Interviewer: Which surface does this nanobody cover on the flagellar protein FliT from Pseudidiomarina?

The target sequence is MSYQALLEHSNKMLDSVRNGDWDTLIETEVEYVREVERLSYAESGVELSDEQKLQKMTLLHTIMDQDREIRERLIERRAKLEETLLSMQKKQQLEHSYRN

The starting nanobody is QVQLVESGGGLVQAGGSLRLSCAASGRTVSDYNMGWFRQAQGKEREFVATIFGSDGFTYYTNSVKGRFTISRDDATNTVYLQMNSLKPEDTAIYYCAANGKGKYVFVHRPDYMDYWGQGTQVTVSS

Computed backbone of the complex, before any changes:
């Protein structure tokens, strides 16, 4: 129900992507999106105090920085997978040429 | 429904400055979280900067912090991106985008943006 809970999900996603634990990343992303929606609904029509706004801004900076790293690592993962597939295709082509 | 039109792109020397404009129509820019994204040739569209409609919170990607400034003028219904100390790496098509206030944690994710402009080319020569 708070930005702290959202940060905890973001921390778990970041740890998951750093460790290559894609299953945990996917599961945690689902929970993260649900928590964002819940928080957005709870804030609808509610004015935040100056103290609450500052806390929100601080946590959002952290969360957005972490999410950017997560996405950068996902892009890198996709690029490495594409490179590996190309290499495997080239190796298969060379093996086919020698056999024929 | 909001319509977004970017302008202000062009060719500029490294170290120079440009100011991009995003004119909105149909709805007031303060009703949305507004952002700038960019896409260099052969790369995915990436987040640059955002300004929230509700409280004016701003957030920047690390590579543009201190050089770029996002701002909003409610009287002209326009969002700006002031780009200073431009580098060749800043060369890209720049897109203005918007999402609803409730999606504020997703303003850096292109797939969660509801509205997009057509883009304006920025080319920085060395």
């Amino acid at each position: 129900m708070s930005y702290q809970a959202l940060l905890e999900h973001s921390n778990k996603m970041l740890d998951s992507v750093r460790n290559g634990d894609w299953d945990t990343l996917i599961e945690t992303e689902v929970e993260y999106v649900r928590e964002v929606e819940r928080l957005s609904y709870a804030e609808s029509g509610v004015e935040l105090s100056d103290e609450q706004k500052l806390q929100k801004m601080t946590l959002l900076h952290t969360i957005m920085d972490q999410d950017r790293e997560i996405r950068e690592r996902l892009i890198e993962r996709r690029a490495k997978l594409e490179e590996t597939l190309l290499s495997m295709q080239k190796k298969q082509q060379l093996e086919h040429s020698y056999r024929n | 429904q909001v319509q977004l039109v970017e302008s202000g792109g062009g060719l500029v020397q490294a170290g120079g400055s440009l100011r991009l404009s995003c004119a909105a129509s149909g709805r007031t820019v303060s009703d949305y979280n507004m952002g700038w994204f960019r896409q260099a040739q052969g790369k995915e569209r990436e987040f640059v900067a955002t300004i929230f409609g509700s409280d004016g919170f701003t957030y920047y990607t690390n590579s543009v912090k201190g050089r770029f400034t996002i701002s909003r003028d409610d009287a002209t219904n326009t969002v700006y991106l002031q780009m200073n100390s431009l580098k060749p790496e800043d060369t890209a098509i720049y897109y203005c985008a918007a999402n609803g206030k409730g999606k504020y944690v997703f303003v850096h994710r292109p797939d969660y943006m509801d509205y997009w402009g057509q883009g304006t080319q920025v080319t920085v020569s060395s």

Designer: It covers a mostly helical face where hydrophobic side chains lie among charged ones. From the binder's CDR2, F57 rests on target M57, and Y59 on target H61, M64 and D65. CDR3 reaches target Y3, Y32, V33, V36 and D67. Numbering is sequential along each chain, with no antibody scheme. All structures and outcomes here are computed predictions, unconfirmed by experiment.

Interviewer: What does the first trial, F106→L + R109→Y, do?

Designer: It ranks about the same, so the start remains the incumbent, our running best. Leucine keeps target Y32 and V33 but lets go of V36. Tyrosine gives up salt bridges to target E29 and D67 and lies against D67 and R71, while binder H108 loses its hydrogen bond to D67. Removing a positive charge beside R71 may offset these losses.

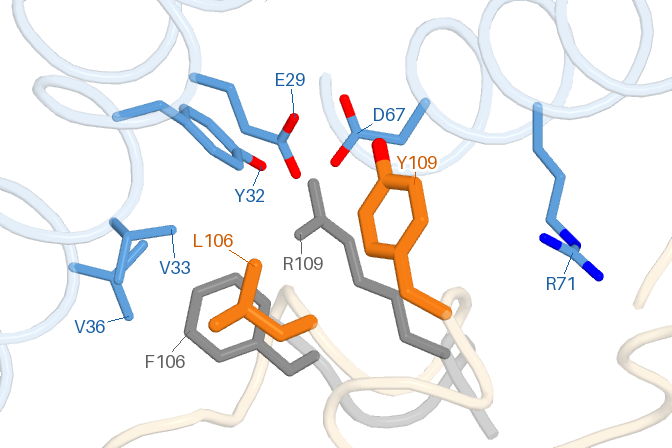
R109→Y + F106→L near target E29, Y32, V36, D67 and R71, with old side chains gray, new ones orange and target residues blue. Dashes in these pictures mark polar contacts in a single prediction; a bond that most other predictions lack is treated as absent in the text.

Interviewer: And F57→A + Y59→R + V105→H?

Designer: Predicted binding is weaker, and the variant cannot be placed reliably. The old residues cover target M57, M64 and V36, with Y59 also hydrogen bonding to target D65 and R68. Losing two aromatic rings could hurt, as could a polar histidine against V36, but the effects are inseparable.

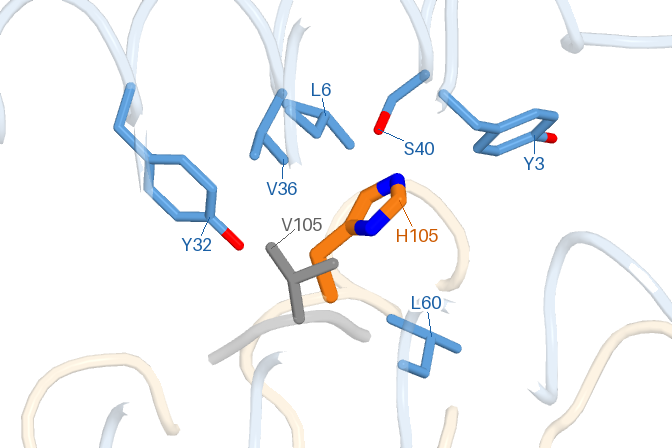
V105→H with target L6, Y32, V36 and L60.

Interviewer: How does F52→L + Y59→I + F106→Y fare?

Designer: It ranks higher and becomes the incumbent. Isoleucine trades the tyrosine's hydrogen bonds for nonpolar contact with target L60 and M64, plausibly a better match. L52 only grazes the target, and Y106 keeps target Y32 and V36. The binder also shifts, bringing its F57 onto target K53 and its Y104 onto target E43, while its R109 loses target E29. No single mutation can take the credit.

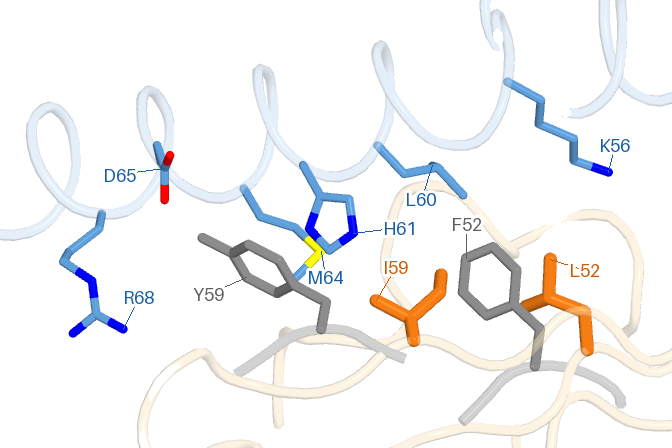
Y59→I + F52→L with target K56, L60, M64, D65 and R68.

Interviewer: What about F57→L + R109→P on that design?

Designer: The modelled interaction gets far weaker, with no dependable pose. F57 normally touches target K53 and M57, and R109 pairs with target D67. Proline removes that charge and restricts the backbone, so it may distort CDR3, though this trial alone cannot assign blame.

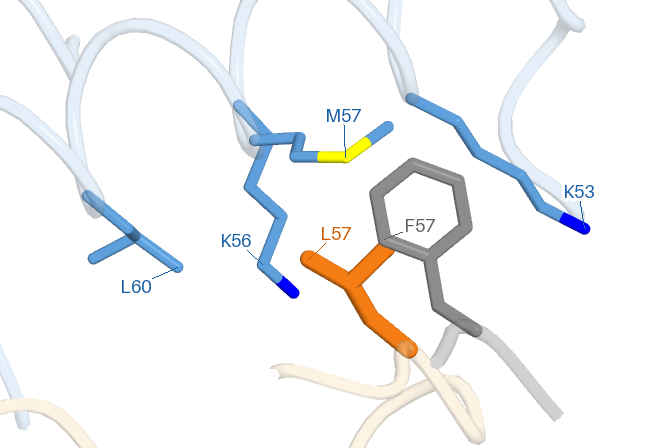
F57→L beside target K53, K56, M57 and L60.

Interviewer: Where does S54→E + Y104→N + R109→Y land?

Designer: It ranks far lower, and its placement is uncertain. Binder S54 merely brushes target K56, but Y104 hydrogen bonds to target E43 and lies across K56 and L60. Asparagine is probably too short to do both jobs. The arginine that pairs with target D67 disappears too.

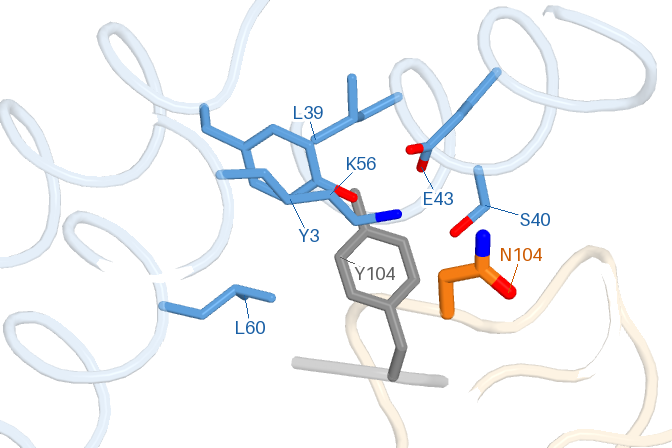
Y104→N among target Y3, E43, K56 and L60.

Interviewer: What comes of D55→E + Y106→I + R109→E?

Designer: Predicted affinity is far lower, and no trustworthy complex emerges. Glutamate at 109 would face target D67 with a like charge, a plausible penalty. The other mutations lengthen the acid that pairs with target K56 and remove the ring on target Y32 and V36.

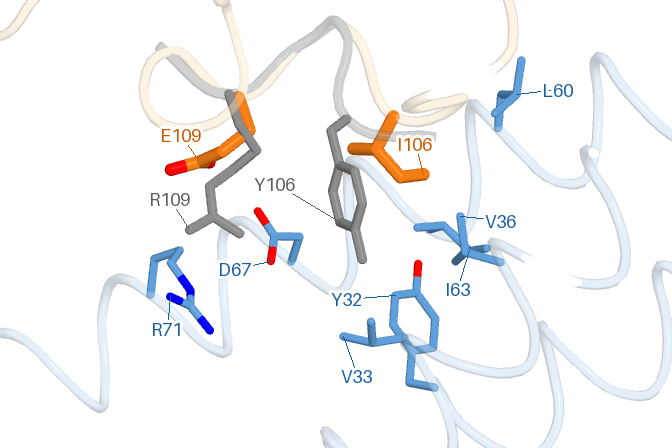
Y106→I + R109→E laid onto the earlier design's pose, with target Y32, V36, D67 and R71.

Interviewer: And F57→Y + Y106→H?

Designer: That pair is computed to be strongly unfavorable. The new contacts cannot be read with confidence. Both positions keep a ring but become more polar, which may suit neither target M57, beside position 57, nor target Y32 and V36, beside 106.

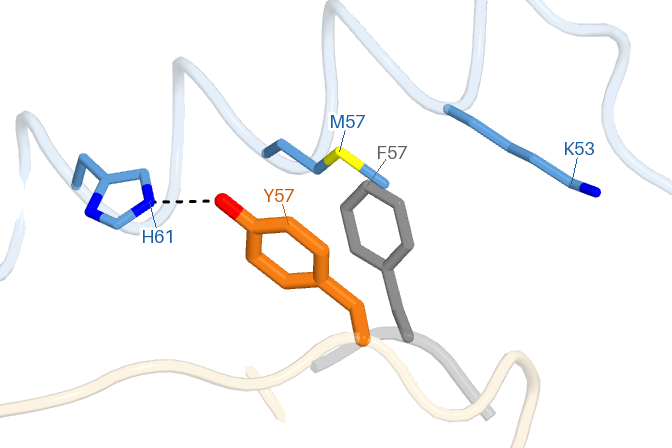
F57→Y next to target K53, M57 and H61.

Interviewer: How about Y106→S + R109→L?

Designer: This ranks far below the incumbent, again without a settled pose. Serine is too small to replace a ring against target Y32 and V36, and leucine cannot form a salt bridge with target D67. Either loss might matter.

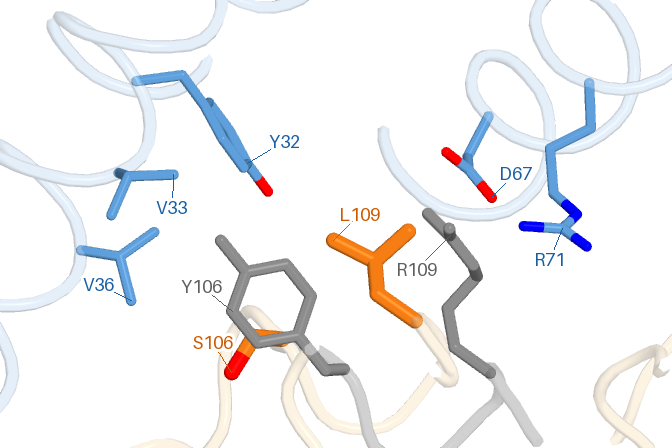
R109→L + Y106→S with target Y32, V36, D67 and R71.

Interviewer: What happens with L52→F + G102→P + Y106→E?

Designer: Predicted binding is much weaker, and the geometry is unresolved. Glutamate would bring a charge to the nonpolar patch around target V36. Proline may strain the loop where glycine passes close to target V36 and S40. Position 52 simply regains its starting residue, which has little contact.

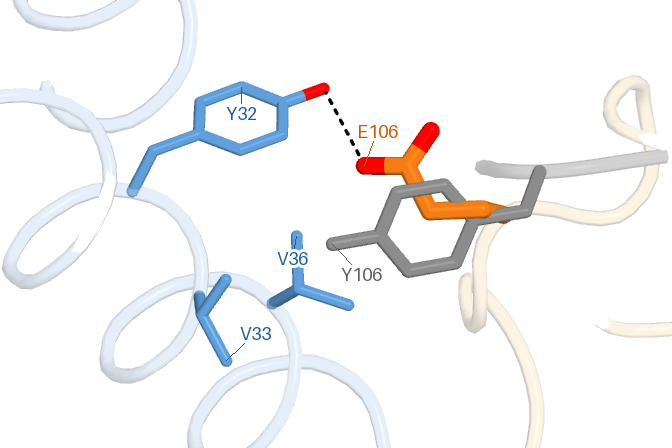
Y106→E beside target Y32, V33 and V36.

Interviewer: What is the result of F57→W + V105→A?

Designer: The modelled interaction gets weaker. Tryptophan adds target K56 to K53 and M57, whereas alanine keeps target V36 but loses L60. Salt bridges appear from binder E44 to target R78 and from binder R109 to target E29, yet they do not rescue it. An underfilled hydrophobic site at 105 is one possible cause, and excess bulk at 57 another.

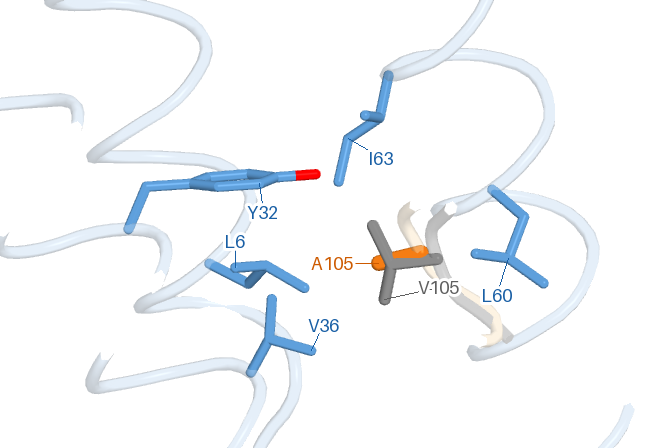
V105→A among target L6, Y32, V36, L60 and I63.

Interviewer: And F57→L + T58→G?

Designer: Predicted affinity is higher, and both mutations enter the incumbent. Leucine rests on target K53 and K56, where phenylalanine uses K53 and M57; lysine's long carbon stem can make a good partner for it. Position 58 hardly meets target M57 either way. Binder G102 gains a backbone hydrogen bond to target S40, while binder R109 loses its bridge to target D67. Glycine may let the loops settle differently. Since leucine is tolerated here, proline looks the likelier culprit in the fourth trial.

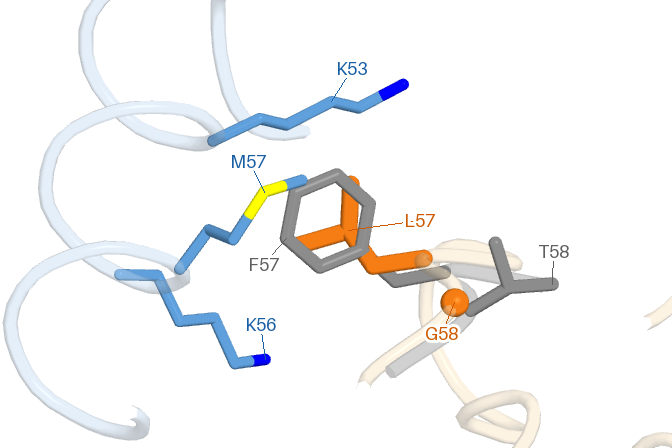
F57→L + T58→G with target K53, K56 and M57.

Interviewer: From there, what does L57→W + V105→D do?

Designer: It ranks far lower, with no credible binding arrangement. V105 nestles against target L6, Y32 and V36, where burying an aspartate would probably be costly. Tryptophan, replacing the leucine on target K53 and K56, may contribute, since both trials containing it lose, but both also alter position 105.

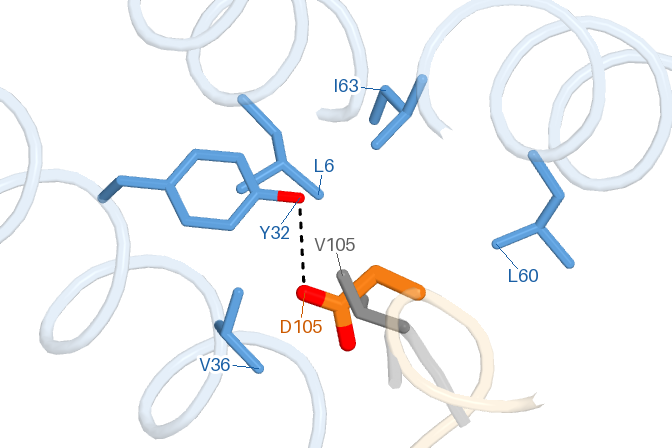
V105→D among target L6, Y32, V36, L60 and I63.

Interviewer: How does D55→W + G58→Y compare?

Designer: Predicted binding is essentially unchanged, so the incumbent stays. Tryptophan replaces the salt bridge to target K56 with packing against target E43, L48 and K56 and a hydrogen bond to the backbone of target V46. Binder Y104 gains a hydrogen bond to K56, and Y58 only skims target M57. The new contacts may just repay the lost charge pair.

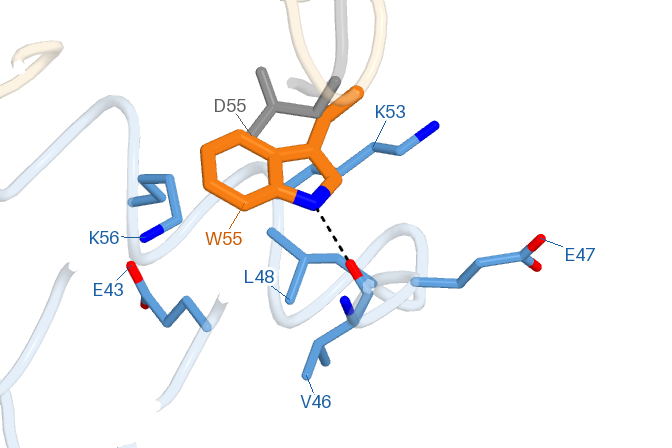
D55→W near target E43, V46, L48 and K56.

Interviewer: What about I59→Y + Y104→A + Y106→F?

Designer: The combination is computed to be highly unfavorable. The two reversions recover hydrogen bonds to target D65 and R68 and packing on target Y32 and V33, and binder R109 regains both salt bridges. Alanine, however, abandons target E43, K56 and L60. Binder F47 also leaves target M64, and binder G102 loses its bond to target S40. I suspect the missing Y104 ring, although the reversions undo part of an earlier gain as well.

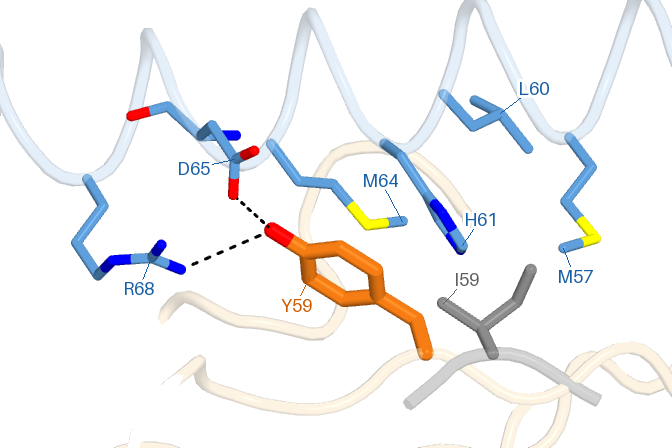
I59→Y with target M57, L60, H61, M64, D65 and R68.

Interviewer: And L52→M + H108→M?

Designer: The modelled interaction gets much weaker, leaving the pose in doubt. In the incumbent, L52 touches target K56, while H108 lies against target M64 and hydrogen bonds to D67. Methionine could offer packing but cannot donate that bond, which may be part of the cost.

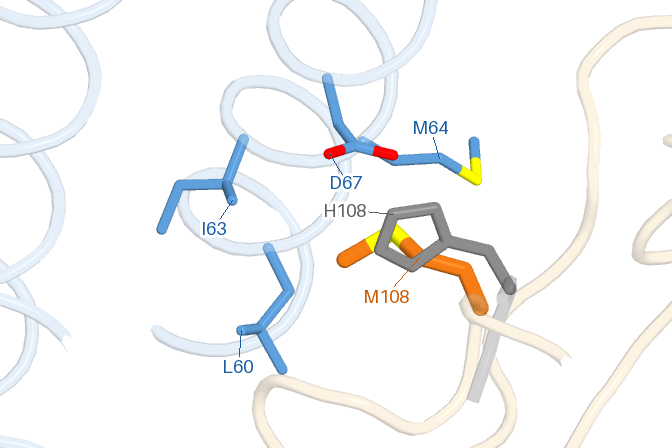
H108→M beside target L60, I63, M64 and D67.

Interviewer: What does G58→T + V107→A give?

Designer: It ranks higher and takes over as incumbent. The restored threonine has only marginal contact with target M57, like the glycine, and neither residue at 107 touches the target consistently. Binder R109 recovers its salt bridge to target D67, perhaps through a change in loop shape. The mutated residues' own contacts do not explain the gain.

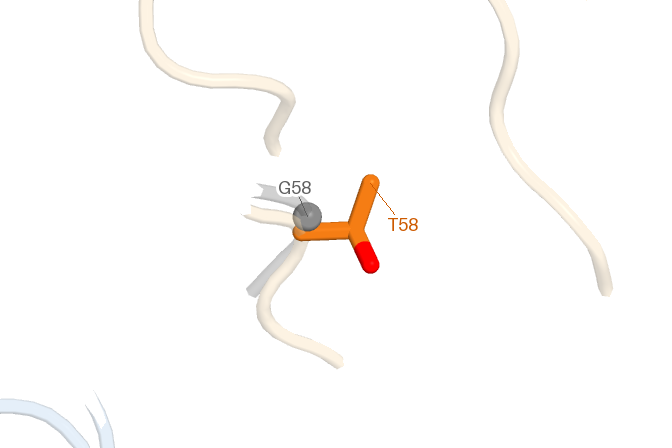
G58→T, with no target residue near enough to be drawn.

Interviewer: Which design is best overall?

Designer: That one, which ranks far higher than the start and has a confidently predicted interface. It carries F52→L + F57→L + Y59→I + F106→Y + V107→A.

Its sequence is QVQLVESGGGLVQAGGSLRLSCAASGRTVSDYNMGWFRQAQGKEREFVATILGSDGLTIYTNSVKGRFTISRDDATNTVYLQMNSLKPEDTAIYYCAANGKGKYVYAHRPDYMDYWGQGTQVTVSS

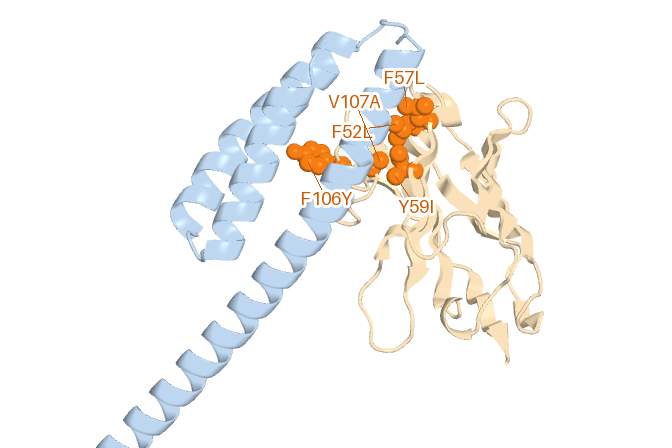
The whole final complex, with the target pale blue, the binder pale orange and side chains that differ from the start as orange spheres.

Interviewer: So what does this target want from a binder?

Designer: The predictions favor a hydrophobic center with polar partners around it, though mutations always come in groups here, so each preference is an inference. In CDR2, they favor medium aliphatic side chains: L57 against target K53, K56 and M57, and I59 against target M57, L60 and H61. Framework F47 covers target M64.

In CDR3, they favor tyrosine at 104, bonding to target E43 while covering K56 and L60, valine at 105 against target L6, Y32 and V36, and a large, mostly nonpolar residue such as tyrosine at 106. Glycine at 102 offers its backbone to target S40, and H108 donates a hydrogen bond to target D67.

Binder E44, D55 and R109 pair with target R71, K56 and D67 respectively, although the latter two binder residues each give way to an aromatic in a variant that ranks level. The predictions disfavor combinations that shrink 104, put small or polar residues at 105 or 106, replace H108 with methionine, introduce proline into CDR3 or point an acid at target D67. Extra hydrogen bonds and salt bridges do not by themselves ensure higher predicted affinity.